Interviewer: What is the target, and where does the binder sit?

Designer: It is an Xcc1710-like domain-containing protein from Gammaproteobacteria. A 67-residue minibinder lays two helices across a site of strands, helices and loops, with both nonpolar and charged side chains. Every structure and binding outcome here is computed, not measured.

Interviewer: The target sequence is: MNFSLADSADGFNIQAFEPGEIRINERIFTRNLILTPEKLLEDWPAEDVASLQDTHFEAILELAPDILLLGTGERQIFPSAACYANLMSRRIGIEIMDTAAACRTYNILAAEDRRVAAALLLR

The starting binder, our first template, is: HKLTKKEREELLDMIENLENNVKNFEVQFKEAYESGELTKETAEEIVEQAKKTLKIFIDIIKRILSQ

Predicted starting complex, target first:
Amino acid sequence: MNFSLADSADGFNIQAFEPGEIRINERIFTRNLILTPEKLLEDWPAEDVASLQDTHFEAILELAPDILLLGTGERQIFPSAACYANLMSRRIGIEIMDTAAACRTYNILAAEDRRVAAALLLR
Amino acid sequence: HKLTKKEREELLDMIENLENNVKNFEVQFKEAYESGELTKETAEEIVEQAKKTLKIFIDIIKRILSQ
Repeated sequence: MNFSLADSADGFNIQAFEPGEIRINERIFTRNLILTPEKLLEDWPAEDVASLQDTHFEAILELAPDILLLGTGERQIFPSAACYANLMSRRIGIEIMDTAAACRTYNILAAEDRRVAAALLLR
Repeated sequence: HKLTKKEREELLDMIENLENNVKNFEVQFKEAYESGELTKETAEEIVEQAKKTLKIFIDIIKRILSQ
């Protein structure tokens, strides 16, 4: 997996979001992605909540955050339990919310120096 | 700075959504252990971790709202 590293001391910060488009550190992204304050995976292969599998979270296992925010697009949609049971057995807390809320929550947790990852479906 | 009324409402909605998440996790993991997909101990640990995560969010949001 190829991560981009943050160039600034403040790390990756979400500056704007609308369905299908996210602005992170002055760059626009239109594909589903994963980020932490230190790393960005801009080519996350997840398509939608219904198709999520445990293999889509391999990057999260590598990042090993304390908290994962799953942004499910325009609405909160819960994936199947099999999708995230393995993450929780590794002491990763998972929160599921619409993507706009995930963006705001990510910025709050990152500003509080929490080990947070956001996995975001932009649509 | 002081939060606007809209910003306060958004933070309160966040708490409500997180509380609903824990309830939905309890249902999902109860069904998983009743079907034999998970042991009871694993399902209980997962729900307990979700509750701890919820407490972290609530504590942060309450601190922001008290400013």

Each mutant alters the template, meaning the best binder so far. Binder Gln28, in the first helix, hydrogen-bonds to the target's Tyr84 and Pro79 backbone. Does Gln28Val strengthen or weaken the complex?

Designer: Neither, in the prediction. Valine makes no steady contact, so those bonds seem dispensable.

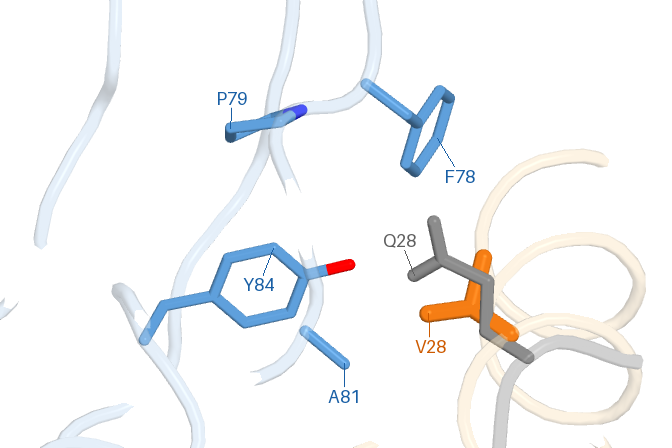
Gln28Val near target Phe78, Pro79, Ala81 and Tyr84, with the old side chain gray, the new orange and target residues blue. Here and below, any dashes link polar atoms that lie close in one sampled model; the text goes by what most predictions agree on, which may be fewer bonds.

Interviewer: Binder Lys5 has no lasting target contact. Which binds more tightly, Lys5Glu or the template?

Designer: They are predicted to be equivalent. Glutamate also stays clear, probably making the charge reversal harmless.

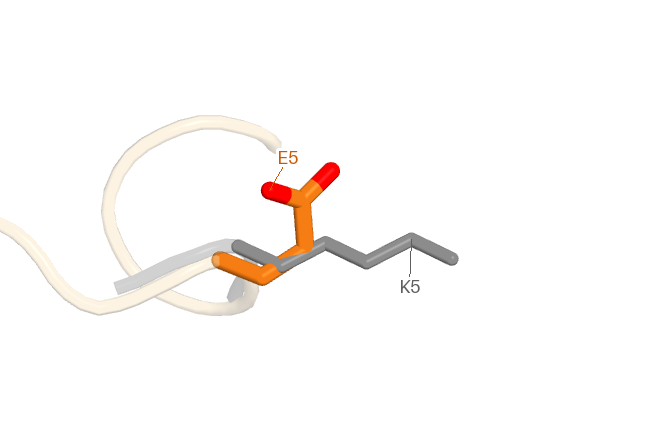
Lys5Glu, with no target residue close enough to draw.

Interviewer: Is Gln28Leu, replacing that hydrogen-bonding glutamine, bad news?

Designer: No, predicted binding holds. Leucine rests against target Ala81 and Tyr84, trading polar bonds for nonpolar contact without evident benefit.

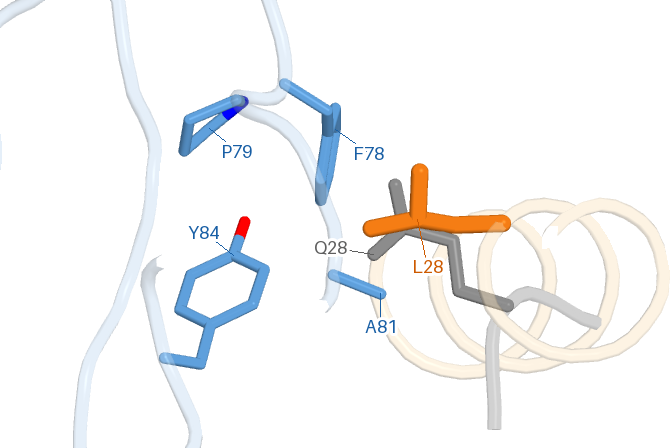
Gln28Leu near target Phe78, Pro79, Ala81 and Tyr84.

Interviewer: In the binder's second helix, Gln49 grazes target Met88 and Arg91. What would you expect Gln49Ser to do to binding?

Designer: Probably nothing, going by the model. Serine still brushes Met88, and there was apparently little to lose.

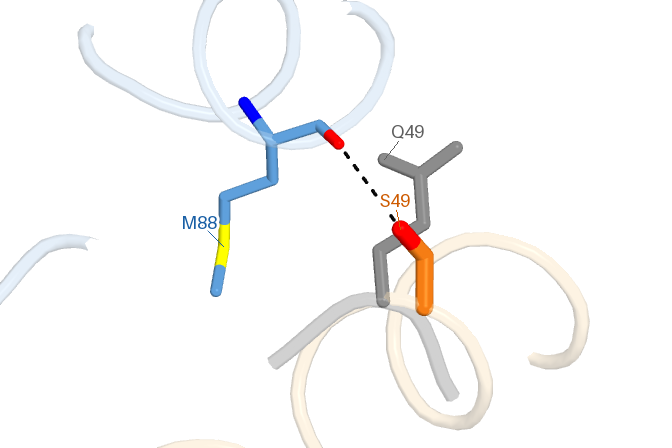
Gln49Ser beside target Met88.

Interviewer: Binder Phe25 lies against target Phe78 and Ile96. Does Phe25Ile gain affinity?

Designer: No, computed affinity is unchanged. Isoleucine keeps the Phe78 contact, suggesting a smaller hydrophobic group suffices.

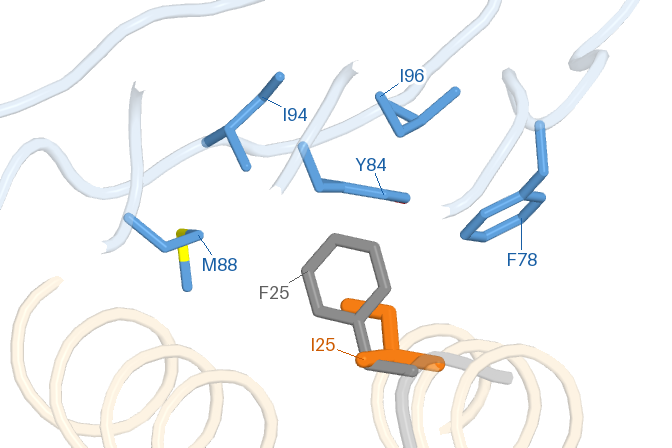
Phe25Ile among target Phe78, Tyr84, Met88, Ile94 and Ile96.

Interviewer: Binder Phe57 touches target Ile67, Leu69, Glu95, Thr105 and Leu109. How would Phe57Ile fare?

Designer: Far better, by prediction, and it becomes the template. Isoleucine keeps Ile67 and Leu109, while binder Gln49 gains a hydrogen bond to the target's Ile92 backbone. The ring touched more, but may have been too bulky for the helix to settle.

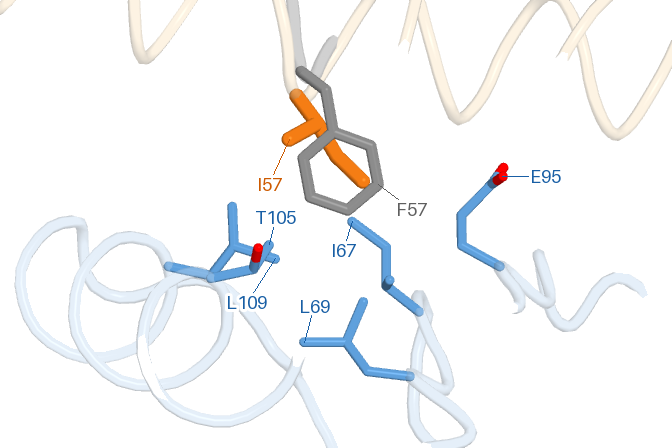
Phe57Ile among target Ile67, Leu69, Glu95, Thr105 and Leu109.

Interviewer: Binder Met14 now meets target Arg104, Thr105 and Ile108, and Gln49 touches target Met88 besides bonding to Ile92. Do Met14Ile and Gln49Leu together strengthen or weaken the complex?

Designer: They strengthen it greatly in the model, and both enter the template. Ile14 sits against target Ala101 and Arg104. Leu49 gives up the hydrogen bond and covers target Met88, Arg91 and Gly93. Better nonpolar fit is plausible, since even arginine offers a hydrocarbon stem, but neither swap can be credited alone.

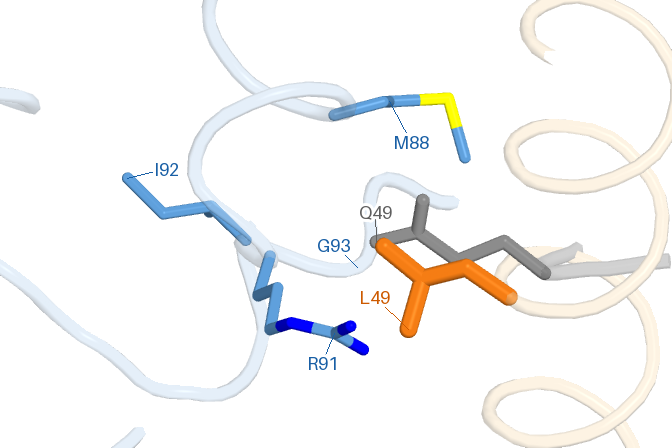
Gln49Leu near target Met88, Arg91, Ile92 and Gly93.

Interviewer: Binder Leu18 touches target Glu95, and binder Thr53 touches target Ile67, Gly93 and Glu95. Which binds more tightly, Leu18Tyr with Thr53His, or the template?

Designer: The template, by a wide predicted margin. Tyr18 reaches target Met97 and hydrogen-bonds to Thr105, while His53 touches target Ile67 and bonds to the Asp66 backbone. Either ring might crowd the interface enough to outweigh those bonds.

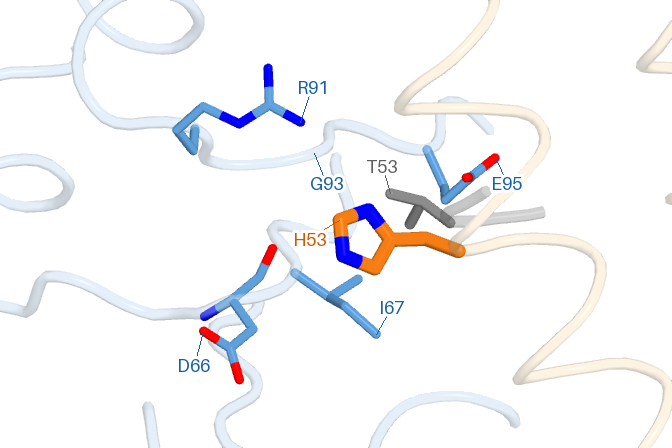
Thr53His near target Asp66, Ile67, Arg91, Gly93 and Glu95.

Interviewer: Binder Ile56 only skims target Ile67 and Arg114. Is Ile56Glu bad news?

Designer: No, the prediction is neutral. Glutamate forms a salt bridge with Arg114, perhaps too exposed to water to add much.

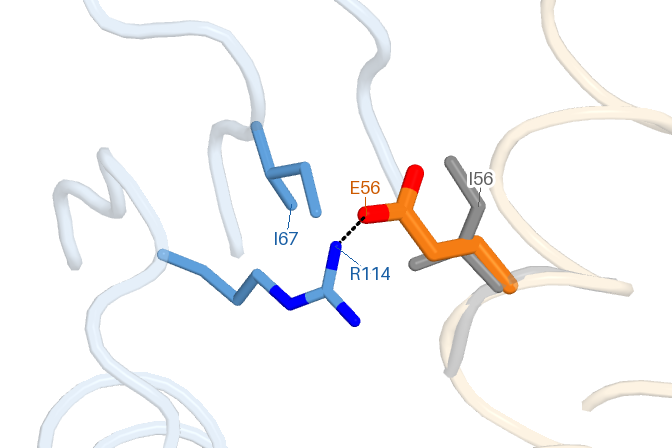
Ile56Glu beside target Ile67 and Arg114.

Interviewer: What would you expect from trimming that same side chain with Ile56Val?

Designer: I expect no change in binding. Valine skims the same residues, which suggests a peripheral position.

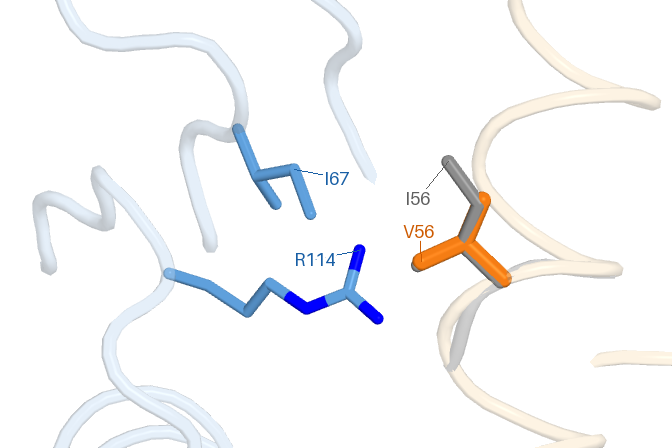
Ile56Val beside target Ile67 and Arg114.

Interviewer: Binder Gln28 retains its hydrogen bonds and also touches target Ala81. Does Gln28Tyr gain affinity?

Designer: No, predicted affinity falls sharply. Tyrosine meets target Phe78 and keeps the Pro79 bond, but loses the Tyr84 bond. Valine and leucine did without both in the earlier template, so bulk is the likelier problem.

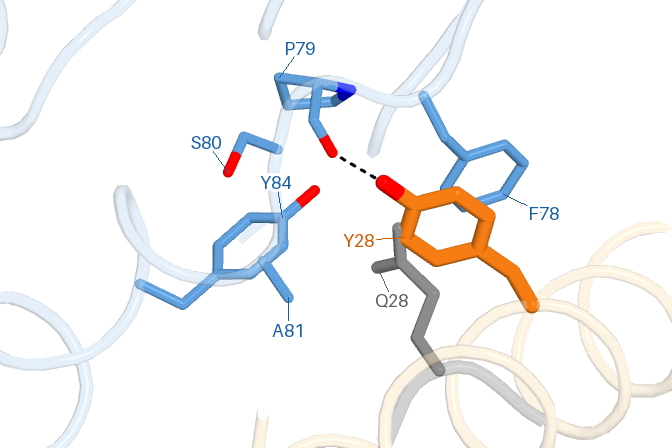
Gln28Tyr near target Phe78, Pro79, Ser80, Ala81 and Tyr84.

Interviewer: Binder Ala32, late in the first helix, makes no stable contact. How would Ala32Met fare?

Designer: Better, according to the model, and it joins the template. Methionine reaches Ala81 and Ala85 on a target helix, probably filling space that these small residues leave open.

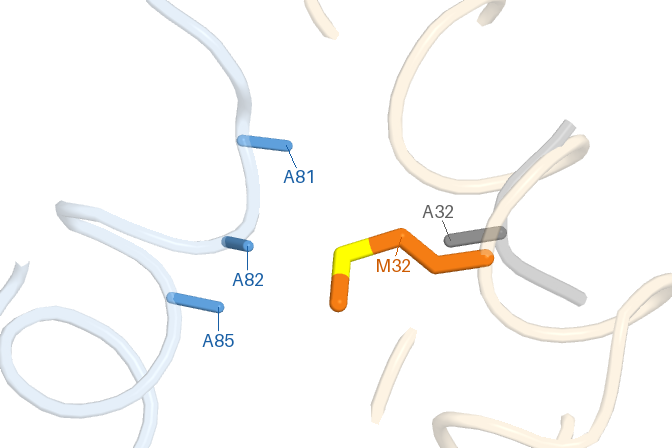
Ala32Met facing target Ala81, Ala82 and Ala85.

Interviewer: Binder Phe29 spans target Ala81, Tyr84, Ala85 and Met88. Does Phe29Met strengthen or weaken the complex?

Designer: Neither, as computed. Methionine keeps only Tyr84, but binder Phe25 picks up target Met88, and binder Asn17 and Asn21 gain hydrogen bonds, which may compensate.

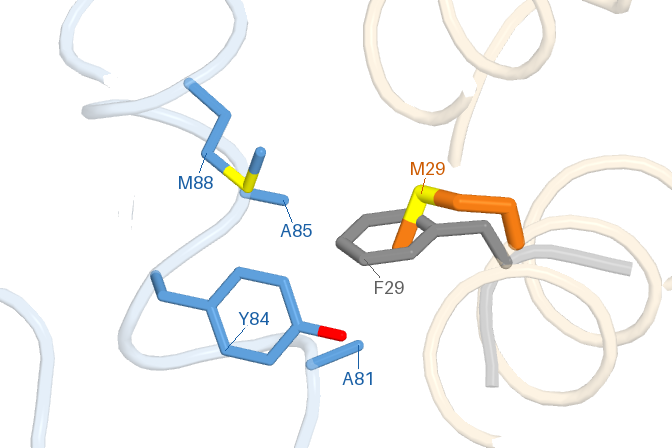
Phe29Met facing target Ala81, Tyr84, Ala85 and Met88.

Interviewer: Binder Asn17 lightly touches target Gln76. Which binds more tightly, Asn17His or the template?

Designer: They look equivalent in the prediction. Histidine's contact is just as faint, presumably too faint to matter.

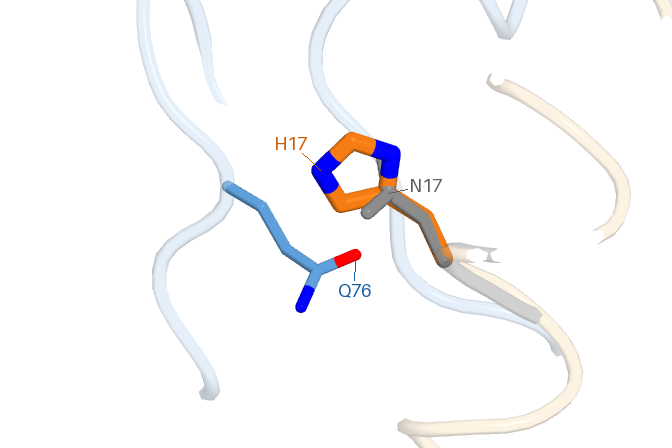
Asn17His beside target Gln76.

Interviewer: Binder Ile14 rests on target Ala101 and Arg104. Is Ile14Tyr bad news?

Designer: Yes, modelled binding suffers badly. Tyrosine contacts target Met97 and Ala101 and hydrogen-bonds to Thr105, but both this position and binder Leu11 lose target Arg104. The rigid ring may displace this end of the helix.

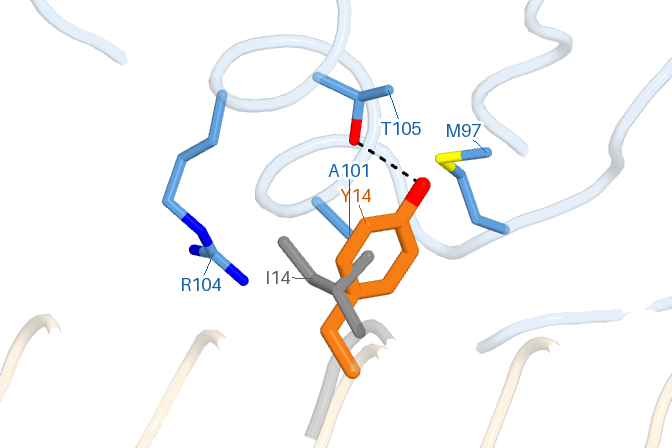
Ile14Tyr among target Met97, Ala101, Arg104 and Thr105.

Interviewer: Back at binder Phe29, lying along the target helix, what would you expect from Phe29Val?

Designer: Weaker predicted binding. Valine has no steady target contact. It seems too short, whereas methionine still reaches target Tyr84.

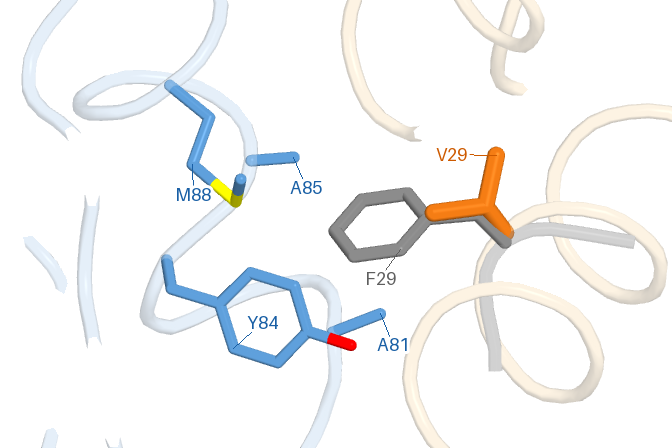
Phe29Val facing target Ala81, Tyr84, Ala85 and Met88.

Interviewer: Leu3, in a binder loop, grazes target Arg104, as Ile56 does target Ile67 and Arg114. Do Leu3Tyr and Ile56Leu together gain affinity?

Designer: No, computed affinity stays level. Tyr3 brushes target Arg104 and Ile108, and Leu56 settles against Arg114. Both probably lie too near the rim to contribute much.

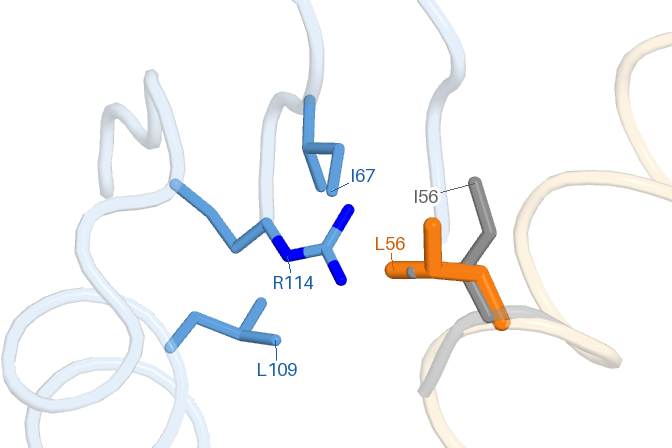
Ile56Leu near target Ile67, Leu109 and Arg114.

Interviewer: Binder Asn24 leans on target Phe78. How would Asn24Thr fare?

Designer: On par with the template, by prediction. Threonine is similar in size and keeps that contact, which appears sufficient.

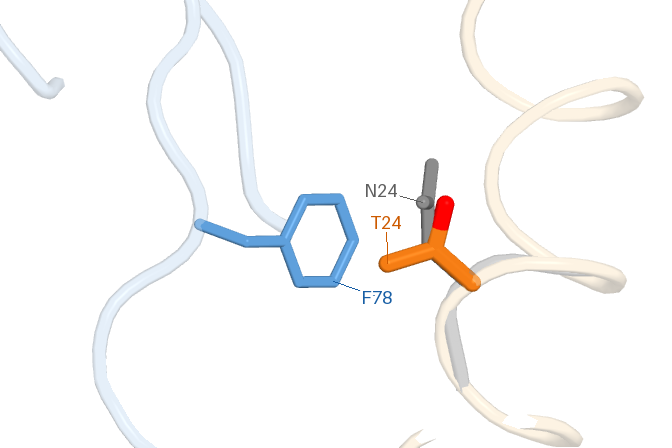
Asn24Thr beside target Phe78.

Interviewer: Binder Met32 covers target Ala81 and Ala85, and binder Leu49 covers target Met88, Arg91 and Gly93. Do Met32Ile and Leu49Ile together strengthen or weaken the complex?

Designer: They weaken it in the model. Ile32 misses Ala85, and Ile49 misses Gly93. Isoleucine branches near the backbone and may lack the reach, though either swap could be responsible.

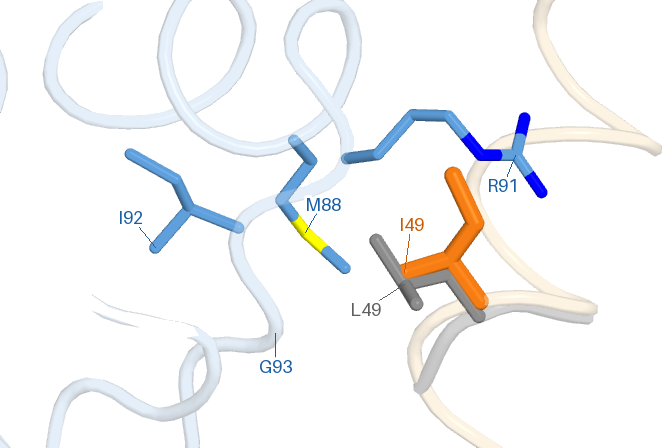
Leu49Ile near target Met88, Arg91, Ile92 and Gly93.

Interviewer: Which design comes out best overall?

Designer: The one carrying Met14Ile, Ala32Met, Gln49Leu and Phe57Ile, predicted to bind far better than the start. Its sequence is: HKLTKKEREELLDIIENLENNVKNFEVQFKEMYESGELTKETAEEIVELAKKTLKIIIDIIKRILSQ

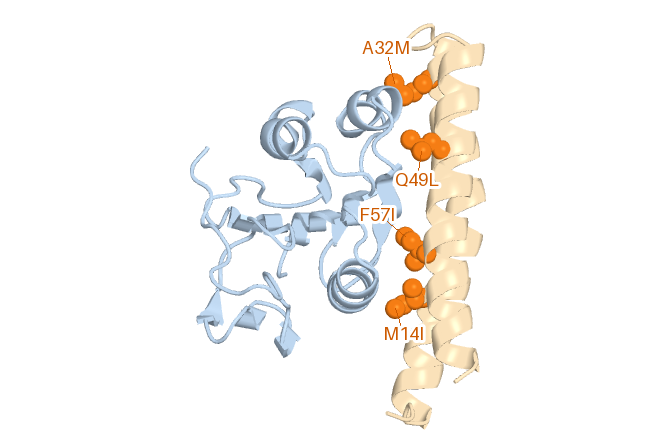
The final complex, with the target pale blue, the binder pale orange and side chains that differ from the start as orange spheres.

Interviewer: So what does this target want from a binder?

Designer: The predictions favor nonpolar side chains sized to their places. On the binder's first helix, that means a long residue at 32 to reach target Ala81 and Ala85, phenylalanine or methionine at 29 against target Tyr84, and a hydrophobic group at 25 against target Phe78. On the second, they favor isoleucine over phenylalanine at 57, near target Leu109. Ile14 and Leu49 are favored as a pair, meeting the target around Arg104 and Met88 respectively.

Polar contacts accompany this packing. Binder Asn21 hydrogen-bonds to target Gln76 and the Ile96 backbone, and binder Glu10 and Arg63 form salt bridges with target Arg104 and Glu112, though no mutant tests them. Binder positions 5, 17, 24 and 56 tolerate the swaps tried.

The predictions disfavor tyrosine at 14 or 28, valine at 29, Tyr18 combined with His53, and isoleucine at both 32 and 49. An added hydrogen bond or salt bridge does not reliably help here, and shape and reach appear to matter more.